User: I have two chains to look at. The target is the DUF4332 domain-containing protein from Chara braunii, possibly only one domain of it: MKVEELSGVGPVNAVKLRQAAQITTPSELLDRCATIRGRRDIKERTGIKKKVLLDWVKTADLFRIKGLGPHFSELLKQTGVSTVRELRYREGNELLQKMKALNEERRVTRRQPTLDLVRHWIDQSRRLVDVVEFPSNFCK
The binder is a 114-residue nanobody (VHH), and this is its starting sequence: DVQLQESGGGLVQAGGSLRLSCAASGSPISDYVKGWWRQAPGKEREFVARISAGGTTYLADSVKGRFTISIDSAENTLALQMNRLKPEDTAVYYCFAARFNTYWGQGTQVTVSS

Folding the sequences together gives this model.
């Protein structure tokens, strides 16, 4: 999977990531940018703002879940679930209904997710560890 | 990729102590979120302790005050010091290291007798 599969990266930023930081995949982006220090380093190398890097890292975090690809991850983010940690605490049927309602309105994906698929995502998220470090003055 | 191998498990009496070690090869363990999960017979795997790549430690409530997690960057090893062990701590303990992928060791058995 190429780093361009992350929504918002685009060809210009993909070149910056490749040439200045040797990042070509979402997994490499997460590996390098999961921490505050890592995002600072990549910003210095590429000129890409830390807030933008964090947004892409959140999407790459969701890609740790098998069966959760770029299309479903975009729909999921529109429900307010951006990370594995946020997904972990969702109730499957409630989340499915939010995703279906948004997709009927916005047509983000061609097909709806099934309840079994959504519950499988949530189950995986409970077995994954949190790897993304969020900026906070006094939280976490 | 990183490869992990646990050691230091065994049989210990309740109230005793045990130190688990996890040797990492292939990559510096300091670059990962790393730690320990455990699995008792017939139960789901549960979190025990971790160190973030930034160095912050987290412990499960059930082991807080009894277990200490540490890293030796020079030896590329992760350790879990387990004090005041209880029979309910009996489990297979798995070392893990995580970024995009999560890597697991094969596990080491800890048995706490009453």
């Amino acid at each position: 999977m190429k780093v361009e599969e992350l929504s918002g990266v685009g060809p210009v930023n993909a070149v910056k990531l490749r040439q200045a930081a040797q990042i070509t995949t979402p997994s490499e982006l997460l590996d390098r940018c999961a921490t505050i220090r890592g995002r600072r380093d990549i910003k210095e190398r590429t000129g890409i703002k830390k807030k933008v890097l964090l947004d892409w890292v959140k999407t790459a975090d969701l890609f740790r879940i098998k069966g959760l690809g770029p299309h479903f991850s975009e729909l999921l983010k529109q429900t307010g679930v951006s990370t594995v940690r946020e997904l972990r605490y969702r109730e499957g049927n409630e989340l499915l209904q939010k995703m279906k309602a948004l997709n009927e309105e916005r047509r983000v994906t061609r097909r709806q997710p099934t309840l079994d698929l959504v519950r499988h995502w949530i189950d995986q998220s409970r077995r994954l560890v949190d790897v993304v470090e969020f900026p906070s003055n006094f939280c976490k | 990729d990183v490869q992990l191998q646990e050691s230091g498990g065994g049989l210990v009496q309740a109230g005793g102590s045990l130190r688990l070690s996890c040797a990492a090869s292939g990559s510096p363990i300091s670059d990962y979120v790393k730690g320990w999960w455990r699995q008792a017979p017939g139960k789901e795997r549960e979190f025990v302790a971790r160190i973030s790549a930034g160095g912050t430690t987290y412990l499960a409530d059930s082991v807080k005050g009894r277990f200490t997690i540490s890293i030796d960057s020079a030896e590329n090893t992760l350790a879990l010091q387990m004090n005041r062990l209880k029979p309910e701590d009996t489990a297979v303990y798995y070392c893990f290291a995580a970024r995009f992928n999560t890597y697991w060791g094969q596990g080491t058995q800890v048995t706490v007798s009453s």
Where on the target does the nanobody sit?

Advisor: It sits on a patch built from two parts of the target. Helices supply Ser27, Leu30, Asp31, Arg64, Arg126 and Arg127; loops supply Thr35, Leu128, Val129, Asp130, Val131 and Glu133. The patch therefore mixes greasy residues with acidic and basic ones. On the nanobody, Val33 in CDR1 touches target Val131, while Trp37 in the framework and Phe96 and Ala98 in CDR3 gather around target Val129. Arg99 forms a salt bridge with target Asp31, and Phe100 rests among target Ser27, Leu30, Phe63 and Arg64. The structures and the binding outcomes discussed here are all computed, not measured in a laboratory. Residues are numbered sequentially along each chain, not by an antibody scheme.

User: Start with Phe100 in CDR3. What does F100I do, swapping the aromatic ring for a branched aliphatic chain?

Advisor: The design is predicted to bind much more weakly, so Phe100 stays. In the working design, Phe100 lies against target Ser27, Leu30, Phe63 and Arg64, and its backbone hydrogen-bonds to target Asp31. With Ile100 the prediction no longer settles on a reliable placement, so there are no new contacts to compare. Isoleucine is greasy but has no ring, which may be what this pocket misses.

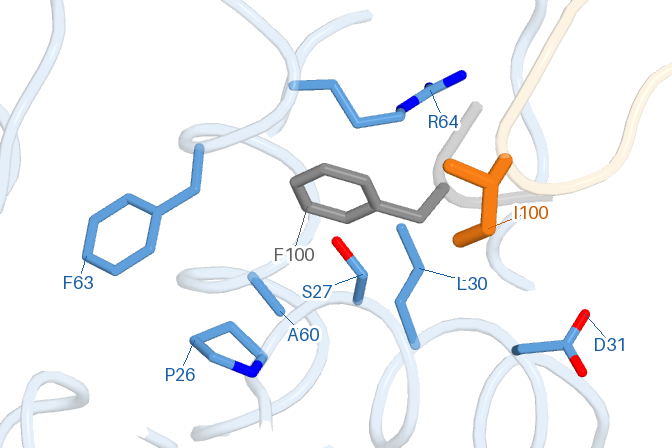
F100I in close-up, with the old side chain in gray, the new one in orange and target residues Ser27, Leu30, Asp31, Phe63 and Arg64 in blue. Only one of the repeated predictions is pictured each time, with dashes for its possible hydrogen bonds; some don't hold up in repeat predictions, and the text doesn't count them.

User: Next door is Arg99, which pairs with target Asp31. What happens with R99N, which keeps a polar side chain but removes the charge?

Advisor: R99N is predicted to be deleterious, and Arg99 is kept. Asn99 still touches target Asp31, but the salt bridge is gone. Framework Trp104 picks up a contact with target Val129, which evidently does not make up the difference. The likely reason is charge: asparagine is neutral and cannot pair with an acid as arginine does.

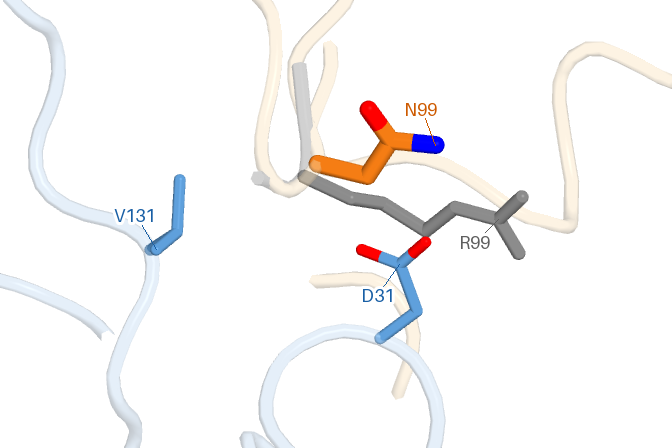
R99N in close-up, with target residues Asp31 and Val131.

User: Ala98 is a very small residue facing target Val129. Does A98L, with a larger greasy side chain, change the binding?

Advisor: Yes, for the worse: affinity is expected to fall sharply, and the working design keeps Ala98. The small alanine contacts target Val129 in the working design. Once leucine replaces it, the model gives no dependable arrangement of the two chains, so the new contacts can't be read. Leucine suits a greasy neighbor in principle, so its size is the more likely problem.

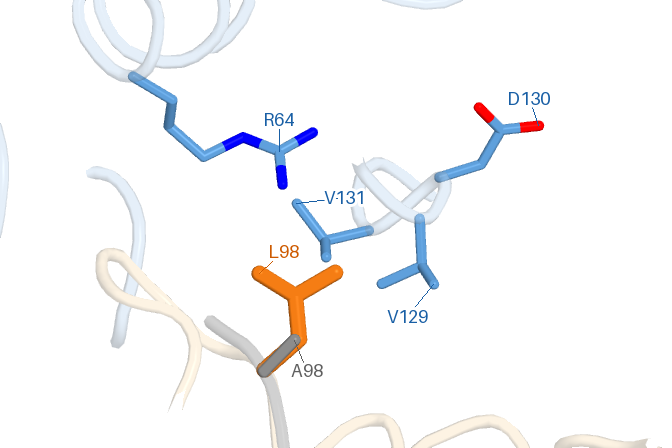
A98L in close-up, the variant laid onto the earlier design's pose, with target residues Arg64, Val129, Asp130 and Val131.

User: Phe96 also meets target Val129. How does F96W fare, exchanging one aromatic side chain for a larger one?

Advisor: F96W is predicted to be neutral, so the working design is unchanged. Phe96 and Trp96 both lie against target Val129, and no other contact is reported to shift. Both are large, greasy and aromatic, which may be why one can stand in for the other.

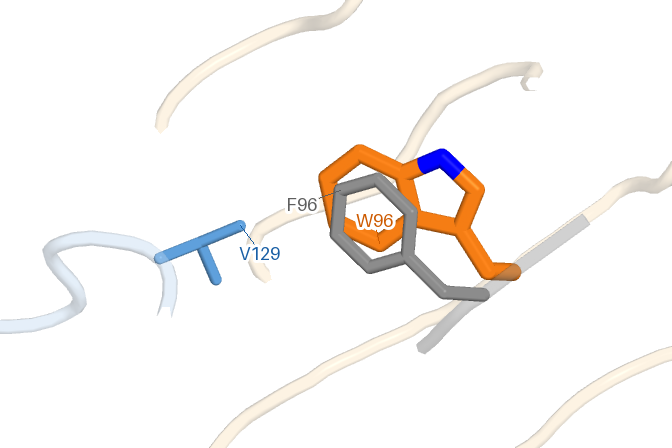
F96W in close-up, with target residue Val129.

User: Moving to CDR2, what about T56D, which puts a negative charge where threonine was?

Advisor: No real change in affinity is expected, and Thr56 remains. Neither Thr56 nor Asp56 makes a steady contact with the target in these models. With nothing gained or lost at the interface, a flat result is unsurprising.

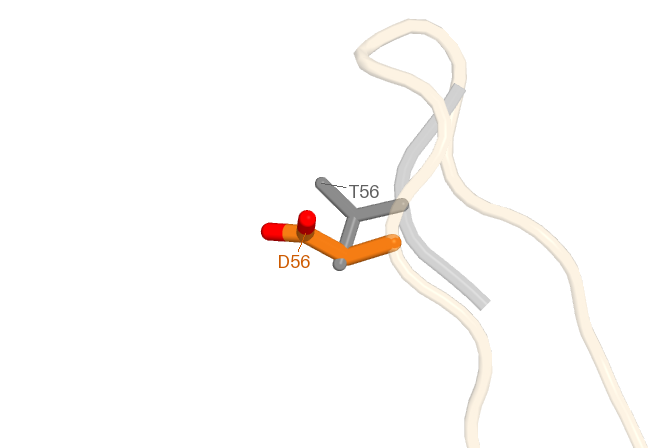
T56D in close-up, with no target residue close enough to be drawn.

User: And Tyr58, also in CDR2? Y58W trades its ring and hydroxyl for a bulkier indole.

Advisor: This design is predicted to bind about as tightly as the working design, which keeps Tyr58. Neither tyrosine nor tryptophan holds a steady contact with the target here. The extra aromatic surface seems to have nothing lasting to press against.

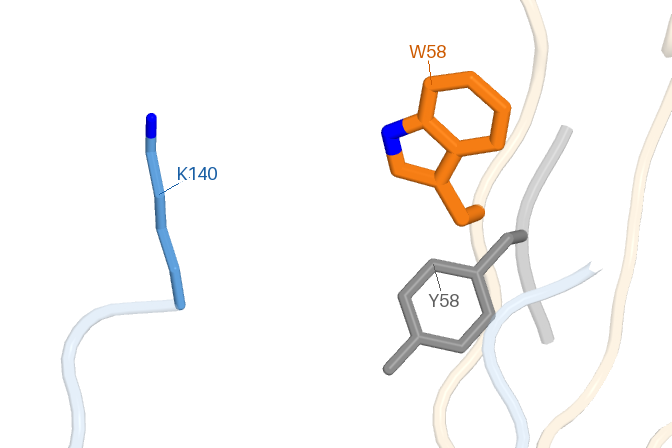
Y58W in close-up, with target residue Lys140.

User: Back to CDR3, where Thr102 sits near target Leu128. What does T102Q do with its longer, amide-tipped side chain?

Advisor: T102Q is predicted to bind more tightly, and it is carried forward. Thr102 makes only slight contact with target Leu128. The Gln102 side chain hydrogen-bonds to the backbone of target Arg127 and Val129, and also lies against Leu128 and Val129. A plausible reading is that glutamine has the length to reach this stretch and the polarity to bond with its backbone.

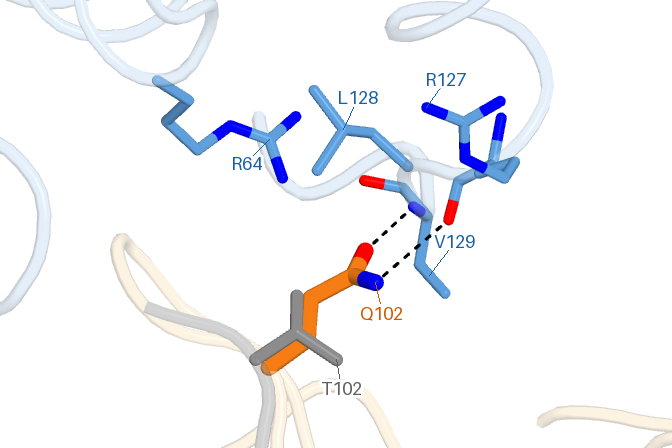
T102Q in close-up, with target residues Arg64, Arg127, Leu128 and Val129.

User: With Gln102 in place, return to Phe100. F100Y keeps the ring and adds a hydroxyl; does that matter?

Advisor: F100Y is predicted to be neutral, so Phe100 is retained. Tyr100 keeps every contact phenylalanine had, with target Ser27, Leu30, Phe63 and Arg64, as well as the backbone hydrogen bond to Asp31. Its side chain adds a hydrogen bond to the backbone of target Phe63. The preserved ring may explain why nothing is lost; the contacts don't show why the added bond brings no predicted gain.

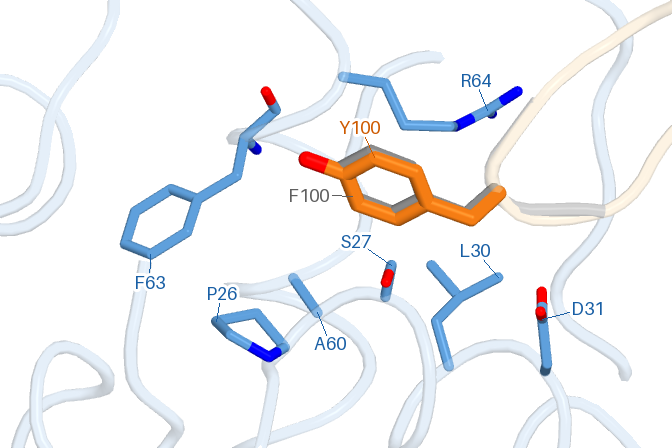
F100Y in close-up, with target residues Ser27, Leu30, Asp31, Phe63 and Arg64.

User: Could an aromatic side chain replace Arg99? Consider R99F.

Advisor: It is expected to reduce affinity, so Arg99 stays. Phe99 touches target Asp31 and adds target Ala34, but it cannot form the salt bridge to Asp31. Elsewhere, Arg50 of the nanobody gains a salt bridge with target Asp130, yet the overall prediction is still weaker. As with asparagine, the missing positive charge is the simplest explanation.

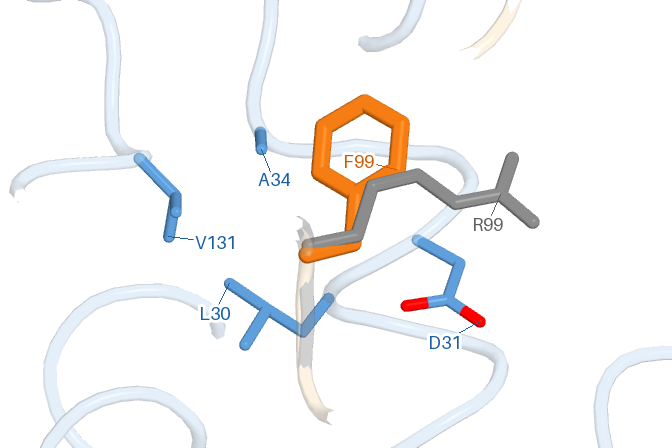
R99F in close-up, with target residues Leu30, Asp31, Ala34 and Val131.

User: In CDR1, Val33 lies against target Val131. What does V33W do, with a far larger aromatic side chain?

Advisor: The design is predicted to bind more weakly, and Val33 is kept. Trp33 gains contacts on paper: its side chain hydrogen-bonds to the backbone of target Val131 and it touches both Val131 and Glu133. At the same time, Ala98 loses its contact with target Val129. Tryptophan's bulk may disturb the neighboring fit, costing more than the new contacts return.

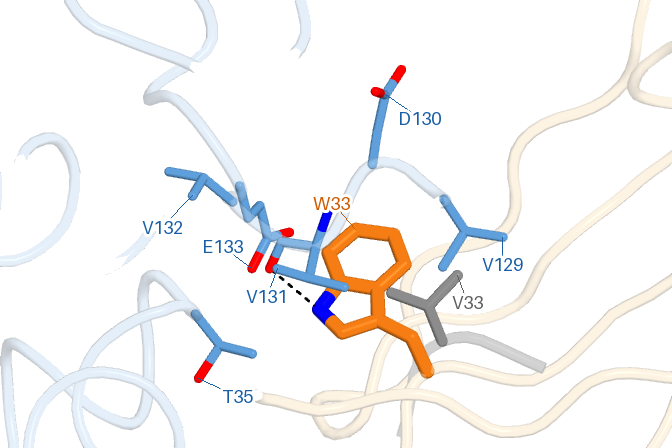
V33W in close-up, with target residues Thr35, Val129, Asp130, Val131 and Glu133.

User: One more aromatic at position 99, this time with a hydroxyl: R99Y?

Advisor: R99Y is predicted to be deleterious, so the working design still carries Arg99. Tyr99 reaches target Asp31 and Ala34, and its backbone hydrogen-bonds to target Arg64. The salt bridge to Asp31 is lost all the same. Tyrosine is polar at its tip but normally uncharged, so the inference about charge holds here too.

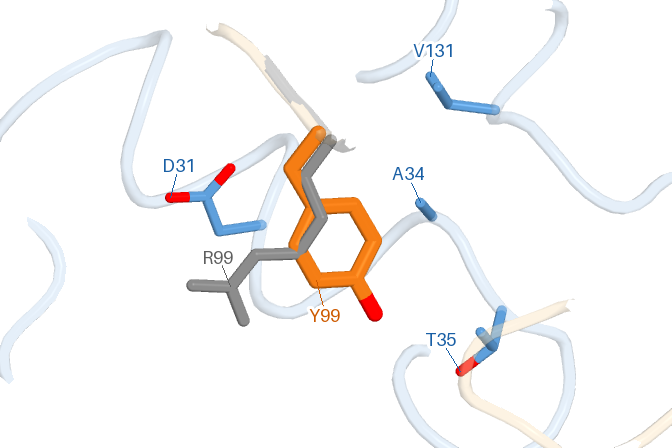
R99Y in close-up, with target residues Asp31, Ala34, Thr35 and Val131.

User: Now a small change at position 33. V33T keeps roughly the same size but makes the side chain polar. What follows?

Advisor: Affinity is expected to improve, and V33T joins T102Q in the working design. Thr33 itself has only light contact with target Val129, Asp130 and Val131, less than valine had with Val131. Meanwhile Ser52, in CDR2, gains a hydrogen bond to target Glu133. Threonine's polarity may suit this mixed, partly acidic surface better, though its own contacts don't fully account for the gain.

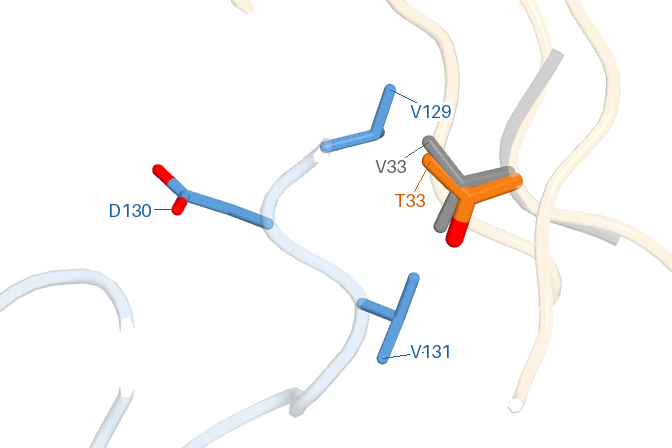
V33T in close-up, with target residues Val129, Asp130 and Val131.

User: Since Ser52 now bonds to target Glu133, what about S52T, which adds a methyl group and keeps the hydroxyl?

Advisor: S52T is predicted to be neutral, so Ser52 stays. Thr52 preserves the hydrogen bond to target Glu133 and rests against that residue a little more. Both side chains carry a hydroxyl, which probably matters more here than the extra methyl.

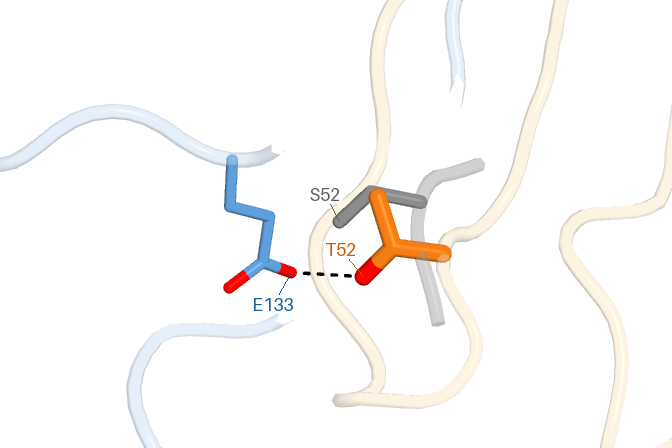
S52T in close-up, with target residue Glu133.

User: Position 100 again, in this newer background. F100H keeps a ring, but a smaller and more polar one. How does it do?

Advisor: F100H is predicted to bind more tightly, and it is carried forward with T102Q and V33T. His100 gives up the contacts Phe100 had with target Leu30, Phe63 and Arg64. It keeps Ser27 and the backbone hydrogen bond to Asp31, and adds contact and a side-chain hydrogen bond with Asp31. Thr33 also settles more firmly against target Val131. Histidine may succeed by pairing an aromatic ring with a polar group suited to an acid.

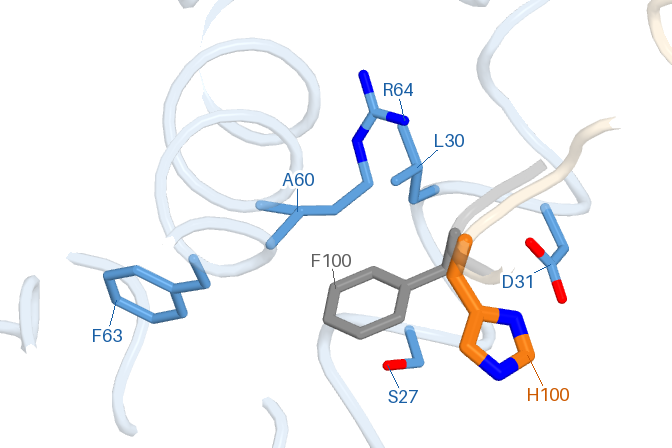
F100H in close-up, with target residues Ser27, Leu30, Asp31, Phe63 and Arg64.

User: Does Thr33 still matter now that His100 is there? T33V puts the original valine back.

Advisor: It does: T33V is predicted to bind more weakly, so Thr33 remains. Val33 touches target Val131 just as Thr33 does, but Ser52 loses its packing against target Glu133. The two side chains are close in size, so threonine's polarity is the likelier source of its advantage. The preference for threonine thus appears both with Phe100 and with His100.

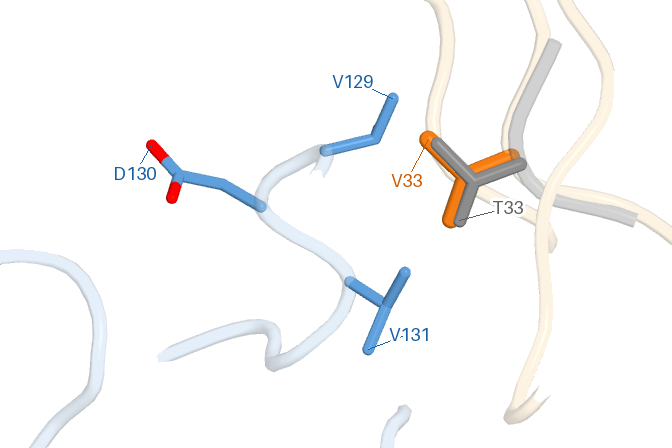
T33V in close-up, with target residues Val129, Asp130 and Val131.

User: Gly54 in CDR2 has no side chain to offer. What does G54T do near target Thr35 and Glu133?

Advisor: G54T is expected to reduce affinity, and Gly54 is kept. Glycine only grazes target Thr35 and Glu133. Thr54 makes fuller contact with target Thr35 and Arg37 and hydrogen-bonds to Glu133, but Thr33 loses its contact with target Val131. The added bulk may shift the loop's neighbors unfavorably; the local contacts alone would not suggest a loss.

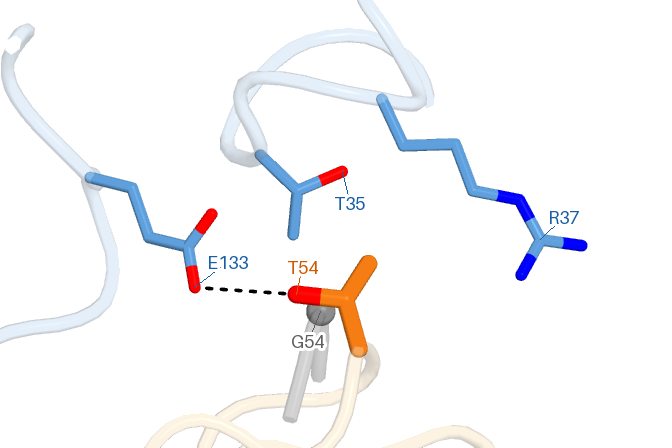
G54T in close-up, with target residues Thr35, Arg37 and Glu133.

User: Leucine was one test of Ala98. What about a polar side chain there, A98Q?

Advisor: A98Q is predicted to bind far more weakly, so Ala98 stays. Alanine's contact with target Val129 cannot be compared with a new one, because the predicted complex again has no trustworthy placement. Leucine is greasy and glutamine is polar, yet both are much larger than alanine. Size is therefore the common thread, and there is probably little spare room.

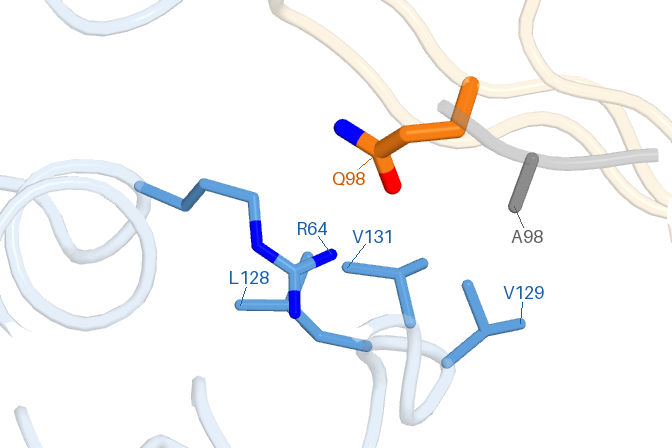
A98Q in close-up, with target residues Arg64, Leu128, Val129 and Val131.

User: And F96M, which keeps a greasy side chain against target Val129 but drops the ring?

Advisor: F96M is predicted to be deleterious, leaving Phe96 in place. Met96 still touches target Val129, and Gln102 gains contact there too. However, Thr33 loses target Val131, and Trp37 loses target Arg127 and Leu128. Since tryptophan was tolerated at this position, an aromatic ring may hold the surroundings together better than a flexible chain.

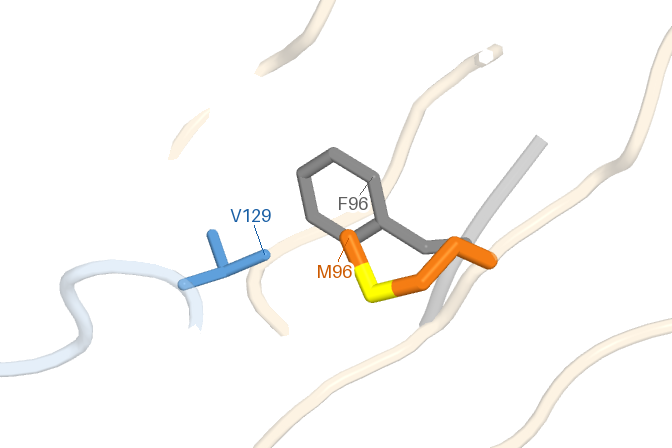
F96M in close-up, with target residue Val129.

User: Which design is best overall, and what does its interface look like?

Advisor: The best is the working design with T102Q, V33T and F100H, predicted to bind much more tightly than the starting nanobody. Its full sequence is: DVQLQESGGGLVQAGGSLRLSCAASGSPISDYTKGWWRQAPGKEREFVARISAGGTTYLADSVKGRFTISIDSAENTLALQMNRLKPEDTAVYYCFAARHNQYWGQGTQVTVSS

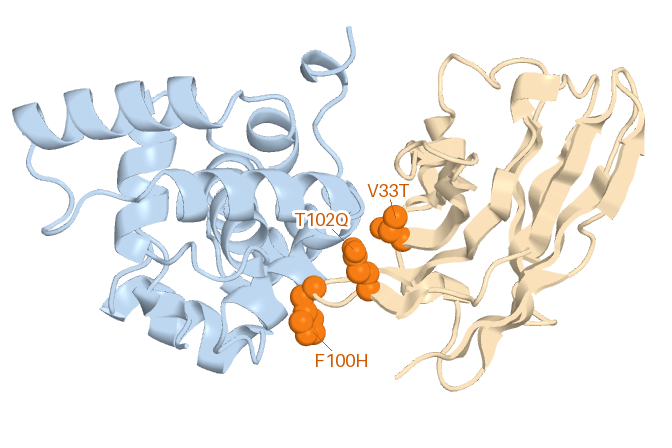
The whole final complex, with the target in pale blue, the nanobody in pale orange and the side chains that differ from the start as orange spheres.

In this model, Arg99 and His100 both engage target Asp31. Gln102 bonds to the backbone of target Arg127 and Val129, while Trp37, Phe96, Ala98 and Trp104 surround Val129. Thr33 meets Val131, Arg50 forms a salt bridge with Asp130, and Ser52 and Thr56 hydrogen-bond to Glu133.

User: So what does this target want from a binder?

Advisor: The predictions favor a positive charge at position 99, facing target Asp31: asparagine, phenylalanine and tyrosine all lose out to arginine. At position 100 they favor a ring, with histidine ahead of phenylalanine, tyrosine about level with phenylalanine, and isoleucine much worse. Position 102 favors a side chain long and polar enough to bond with the target's backbone around Val129, as glutamine does; only threonine was compared with it.

Around target Val129, keep an aromatic at position 96 and a very small residue at 98, where both larger side chains tried are strongly disfavored. At position 33, small and polar threonine is preferred to valine, and tryptophan also falls short of valine. Glycine is the safer choice at 54, and a hydroxyl at 52 serves well near Glu133, whether from serine or threonine.

Positions 56 and 58 look permissive, but they were tested only in the starting background. Thr56 bonds to Glu133 in the final model, so the earlier neutral result for aspartate may not carry over. The broader caution is that added contacts don't guarantee a predicted gain: V33W and G54T both make new ones and still come out weaker.